# Recognition of a DUF1292 domain by a nanobody

The surface this nanobody covers belongs to a DUF1292 domain-containing protein from Eubacteriales. It comprises a glutamate-rich loop, neighbouring strands with nonpolar side chains, part of a helix and the C-terminal end of the chain.

Target sequence: MEWKVRRIQEADYGCEERPAGEPLQVLVTLENPAGEQKTLLVADEWLYAHEIDEGSVWTETALL

Starting nanobody: QVQLVESGGGLVQAGGSLRLSCAASGSPISHLNIGWYRQAPGKQRELVAAILSFGNPNYADSVKGRFTLSRDNAKNTVYLQMNSLKPEDTAVYYCNVLFMSNYWGQGTQVTVSS

Residues are numbered sequentially along each chain, without an antibody numbering scheme. Every structure here is a prediction, and every binding outcome is inferred from those structures rather than measured. Each mutant carries one replacement in the nanobody and is compared with the reference, the best design up to that point.

## CDR3 and the C-terminal end of the target

According to the structural model, F99T sharply decreases binding. In the starting design, Phe99 of CDR3 lies among the target's Leu40, Val42, Trp46, Trp58, Glu60 and Ala62, and forms a backbone-to-backbone hydrogen bond with Ala43. The mutant cannot be placed reliably on the target. Small, polar threonine is probably a poor substitute for an aromatic ring in such nonpolar surroundings.

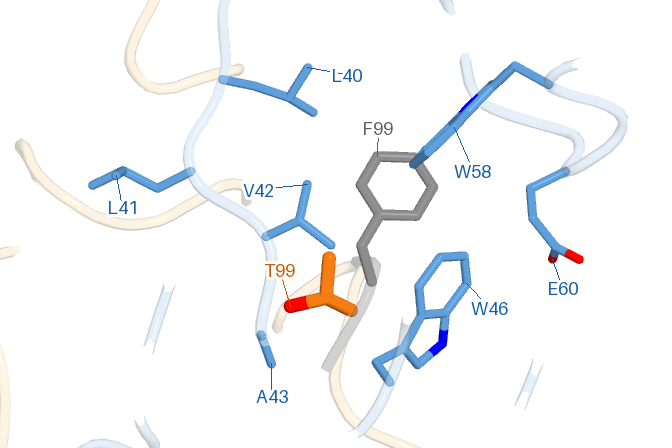
F99T laid onto the reference pose near the target's Val42, Trp46 and Trp58, with the old side chain gray, the new one orange and target residues blue. Here and below, any dashes link polar atoms that lie close in one sampled model; the text goes by what most predictions agree on, which may be fewer bonds.

Modelled binding after N58Y moves steeply downward. Asn58 of CDR2 rests against the target's terminal Leu63 and Leu64, whereas the tyrosine mutant finds no dependable position. The larger side chain may be hard to accommodate there, and the starting design remains the reference.

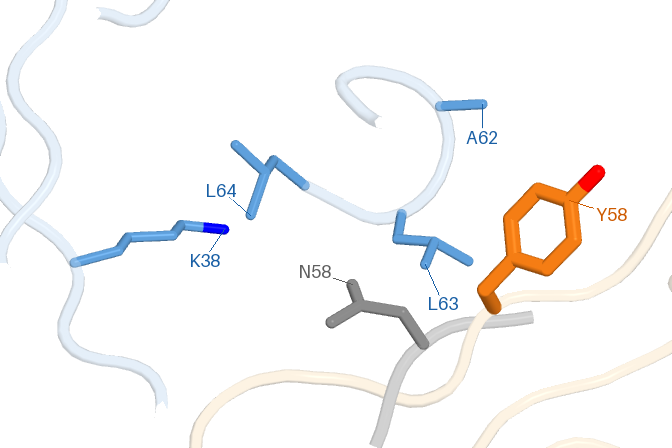
N58Y beside the target's Ala62, Leu63 and Leu64.

## The acidic loop and the strand around Leu41

The complex of the target with the S27Y mutant is predicted to be less tight than that of the reference. Ser27 of CDR1 touches and hydrogen-bonds to the target's Glu22. Tyrosine still touches Glu22, but its hydrogen bond goes to Gln25, which it also lies against. Meanwhile the nanobody's Pro28 and His31 lose contact with the target's Pro19, and its Gln1 loses a backbone bond to Gly21. The longer reach seems to cost the surrounding fit.

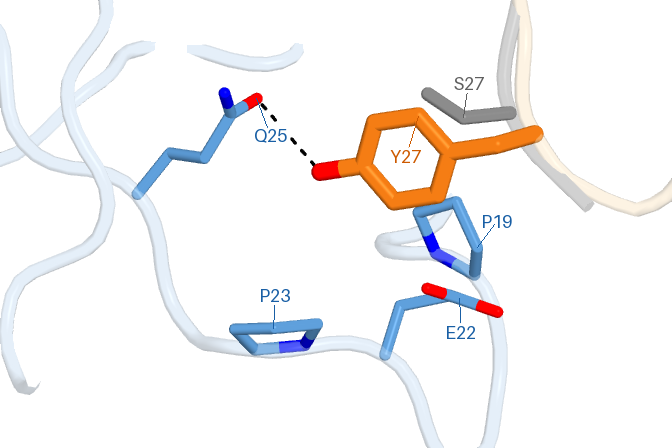
S27Y with the target's Pro19, Glu22 and Gln25.

Predicted binding by the S53V mutant surpasses that of the reference. Ser53 of CDR2 hydrogen-bonds to the backbone of the target's Leu41, and valine exchanges this bond for nonpolar contact with the same residue. The nanobody's His31 and Phe54 lose their hold on Leu41, and Leu52 loosens from Leu40. A hydrophobic neighbour may suit the leucine better, although the contacts alone do not explain a net gain. S53V is carried forward as the reference.

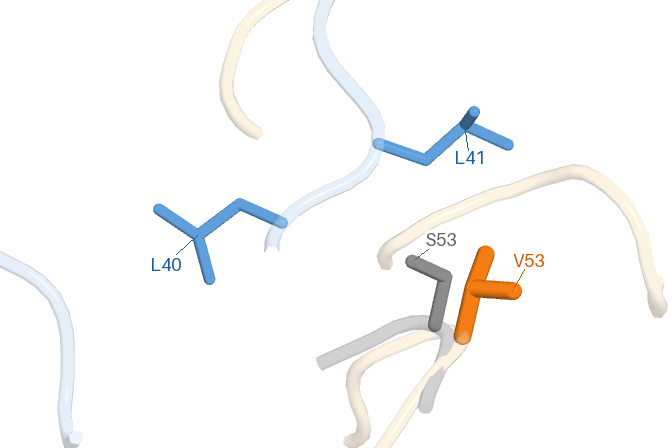
S53V next to the target's Leu40 and Leu41.

## The tryptophan patch and its neighbouring strand

In the model, F99A greatly decreases binding. The reference's Phe99 lies against the target's Leu40, Val42, Trp46 and Trp58, but with alanine no trustworthy arrangement emerges. A methyl group is nonpolar, yet presumably far too small to cover this patch.

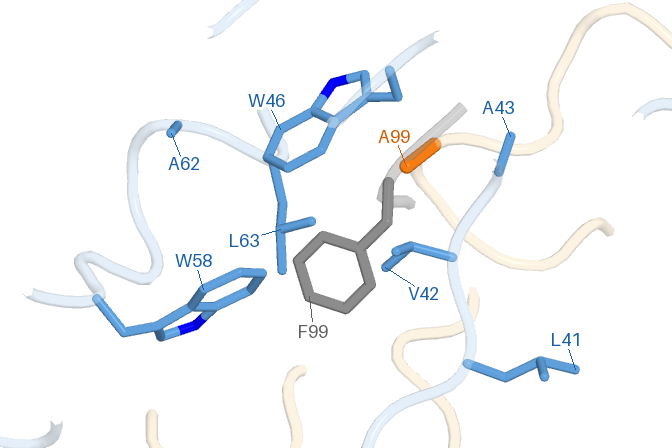
F99A among the target's Val42, Trp46 and Trp58.

After N33S, computed binding falls far below the reference. Asn33 of CDR1 hydrogen-bonds to the backbone of the target's Leu41, while the shorter serine only grazes Leu40. The nanobody shifts: its Val53 meets Leu40 and its Phe54 reaches Trp3 and Leu30, but Ser27 and Pro28 leave the target's Glu22 and Pro19. The asparagine's bond thus appears to keep the partners in register.

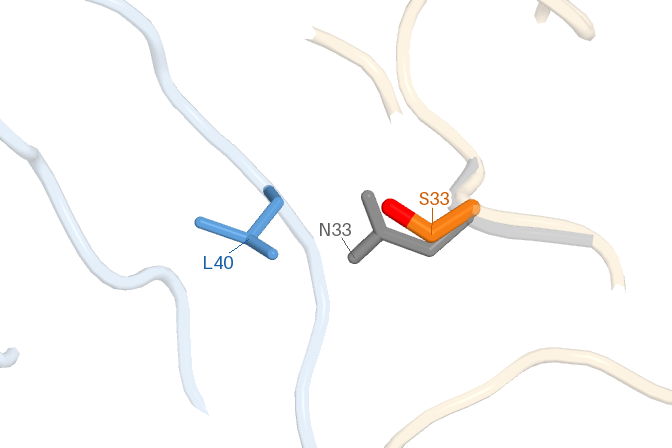
N33S near the target's Leu40, with the earlier nanobody laid onto the new pose.

The L52F mutant is expected to form a tighter complex than the reference. Leu52 of CDR2 only brushes the target's Leu40, Leu63 and Leu64. Phenylalanine settles against Leu40 and Leu64, although the nanobody's Phe54 gives up its own contact with Leu40. The broader ring plausibly fills a nonpolar gap between the strand and the chain end. L52F is kept, so the reference now carries L52F/S53V.

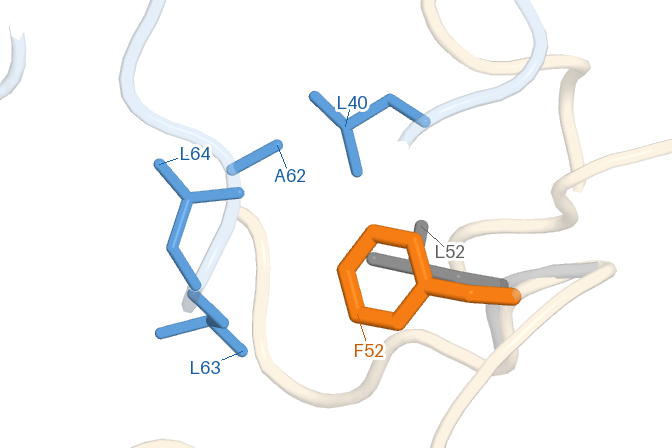
L52F with the target's Leu40, Leu63 and Leu64.

Modelled binding by the F99V mutant trails far behind that of the reference. Phe99 here touches the target's Leu40, Val42, Trp46, Trp58 and Ala62, whereas valine leaves the binding mode unresolved. Valine resembles threonine in shape but has no hydroxyl, which suggests that polarity alone did not cause the loss with threonine.

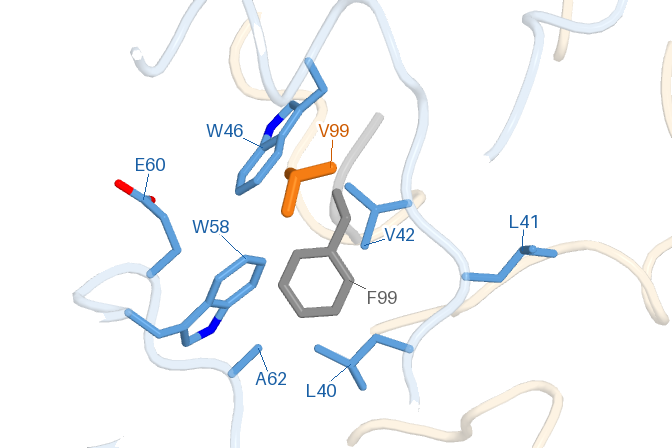
F99V laid onto the reference pose near the target's Val42, Trp46 and Trp58.

## CDR1 against the glutamates

The structural model indicates that H31Y strongly decreases binding. His31 of CDR1 lies against the target's Tyr13 and Glu22, hydrogen-bonds to Glu16 and Glu22, and makes a backbone hydrogen bond to Gln25. The mutant yields no credible complex. Tyrosine remains aromatic, but it is longer and lacks the ring nitrogens that probably let histidine engage these carboxylates.

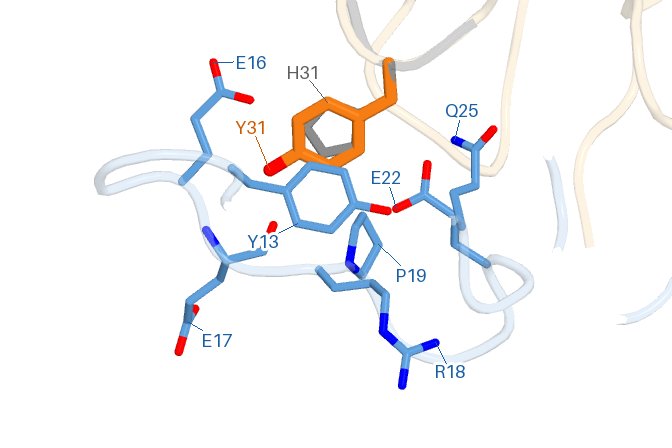
H31Y laid onto the reference pose among the target's Tyr13, Glu16, Glu22 and Gln25.

Per the model, binding after S27E drops steeply. The reference's Ser27 hydrogen-bonds to the target's Glu22, and the glutamate mutant has no well-defined placement. A carboxylate cannot ordinarily donate that bond, and both its length and its negative charge are likely liabilities beside an acidic loop.

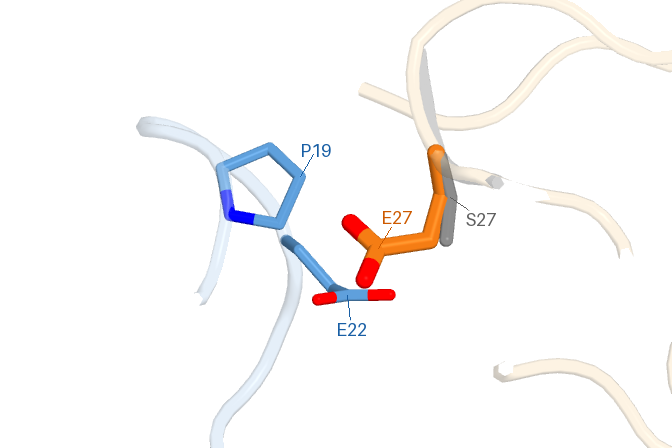
S27E laid onto the reference pose beside the target's Pro19 and Glu22.

## From the tryptophans to the terminal leucines

The complex with the F99L mutant is predicted to be much weaker than that of the reference. The fit of the nanobody's Phe99 against the target's Trp46, Trp58 and nearby aliphatic residues gives way to an uncertain pose. Even a sizeable hydrophobic side chain seems insufficient, perhaps because tryptophans pair better with a flat aromatic ring.

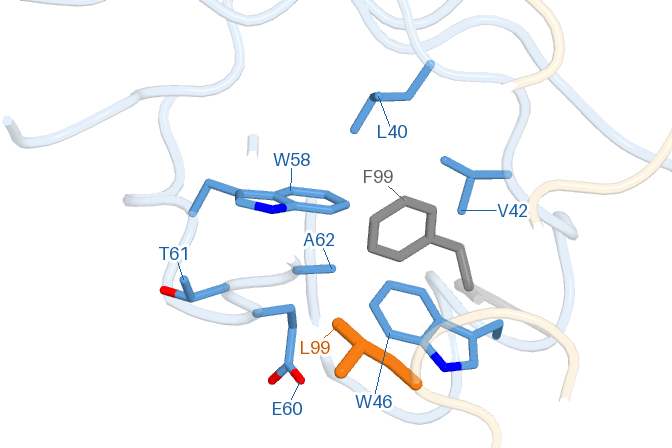
F99L laid onto the reference pose near the target's Leu40, Trp46 and Trp58.

Computed binding by the N58F mutant falls short of the reference. In this background, the nanobody's Asn58 touches the target's Leu63 and hydrogen-bonds to the backbone of Leu63 and Leu64. Phenylalanine lies against Ala62 and Leu63 but cannot make those bonds. The nanobody's Phe99 gains contact with Glu60 and Leu63, while Phe52 loses Leu40. Added nonpolar contact apparently does not repay these losses.

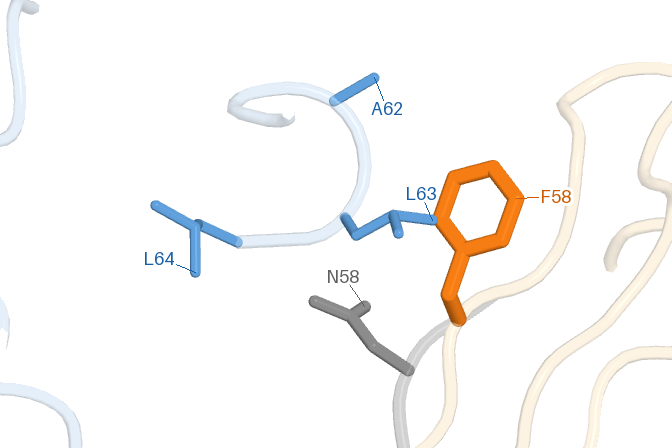
N58F with the target's Ala62, Leu63 and Leu64.

## The flanks of the interface

According to the model, S27N decreases binding substantially. Asparagine preserves the hydrogen bond that the nanobody's Ser27 makes to the target's Glu22, but not the close packing, and the nanobody's His31 parts from Tyr13. These modest changes do not fully explain so large a drop. Together with tyrosine and glutamate, the result suggests that serine's small size matters.

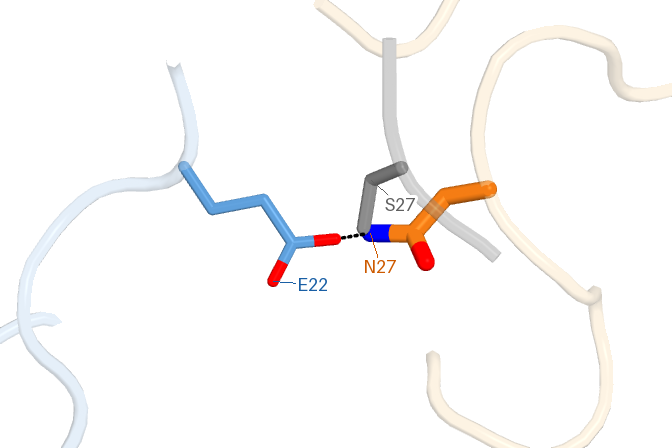
S27N beside the target's Glu22.

Predicted binding after L98F moves downward. Leu98 of CDR3 has no persistent contact with the target. Phenylalanine reaches the target's Ala62, and the nanobody's Phe54 regains Leu40. These added contacts offer no explanation for the decline.

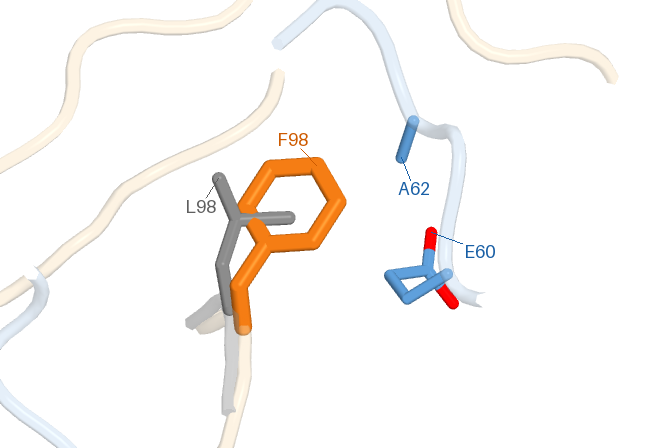
L98F near the target's Glu60 and Ala62.

## Nonpolar contacts of CDR3 and CDR2

The F99I mutant is expected to form a far looser complex than the reference. Where the nanobody's Phe99 spans the target's Val42, Trp46 and Trp58, isoleucine supports no reliable docking. As with leucine and valine, aliphatic bulk does not appear to replace the ring.

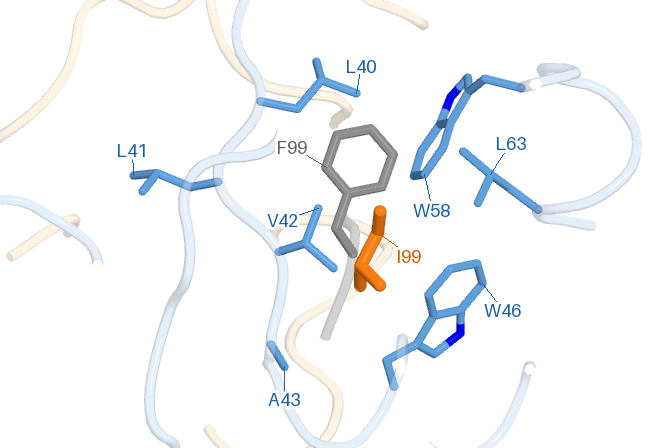
F99I among the target's Val42, Trp46 and Trp58.

Modelled binding by the F54Q mutant trails that of the reference. Phe54 of CDR2 covers the target's Leu27 and Thr39, while glutamine merely skims Thr39. A flexible, polar side chain probably leaves this strand surface less well buried.

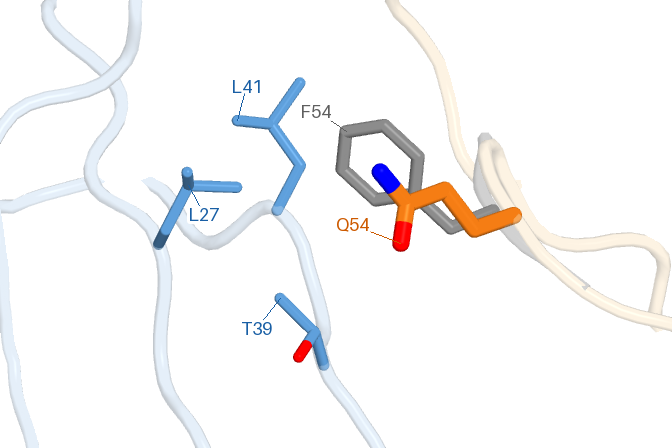
F54Q with the target's Leu27, Thr39 and Leu41.

In the structural model, N58Y, now on the L52F/S53V background, greatly decreases binding. The bonds from the nanobody's Asn58 to the backbone of the target's Leu63 and Leu64 disappear, and tyrosine makes only glancing contact with Ala62. The nanobody shifts, and its Phe52 loses Leu40. This agrees with the earlier aromatic replacements here and points to a need for a compact polar group.

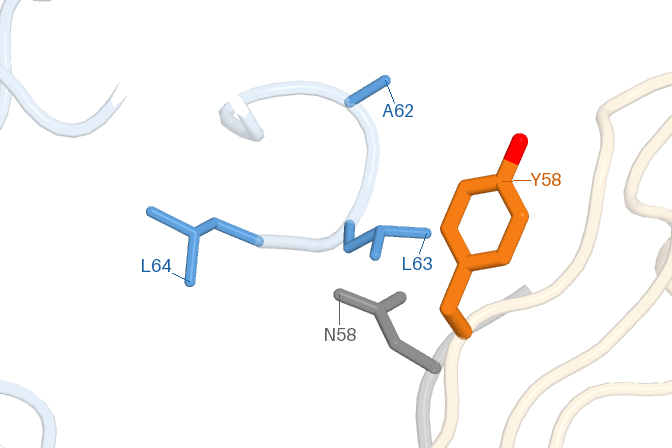
N58Y on the L52F/S53V background, near the target's Ala62, Leu63 and Leu64.

## What the target asks of a binder

The best design overall is L52F/S53V. It is predicted to bind better than the starting nanobody, and its interface is modelled with confidence.

Final nanobody: QVQLVESGGGLVQAGGSLRLSCAASGSPISHLNIGWYRQAPGKQRELVAAIFVFGNPNYADSVKGRFTLSRDNAKNTVYLQMNSLKPEDTAVYYCNVLFMSNYWGQGTQVTVSS

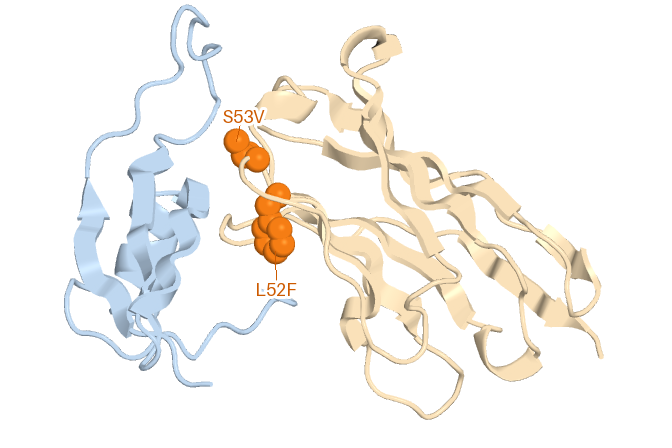
The whole final complex, with the target pale blue, the nanobody pale orange and the side chains changed by L52F/S53V as orange spheres.

The predictions favor phenylalanine at nanobody position 99, against the target's Trp46 and Trp58, where every smaller side chain tried fares much worse. In CDR2 they favor nonpolar cover: Phe52 against the target's Leu40 and Leu64, Val53 against Leu41, and Phe54 against Leu27 and Thr39. The nanobody's Pro28, Leu47 and Met100 add further packing but were never varied.

Elsewhere the predictions favor polar side chains of the right length. The nanobody's Ser27 and His31 address the acidic loop, Asn33 holds the backbone of the target's Leu41, and Asn58 holds that of the terminal leucines.

By the same predictions, a design should avoid larger or acidic residues at position 27, tyrosine at 31, shortening at 33, a polar replacement at 54, aromatic rings at 58 and 98, and loss of the ring at 99. Extra contact is no assurance of a predicted gain, especially when it displaces an existing hydrogen bond to the target's loop or chain end.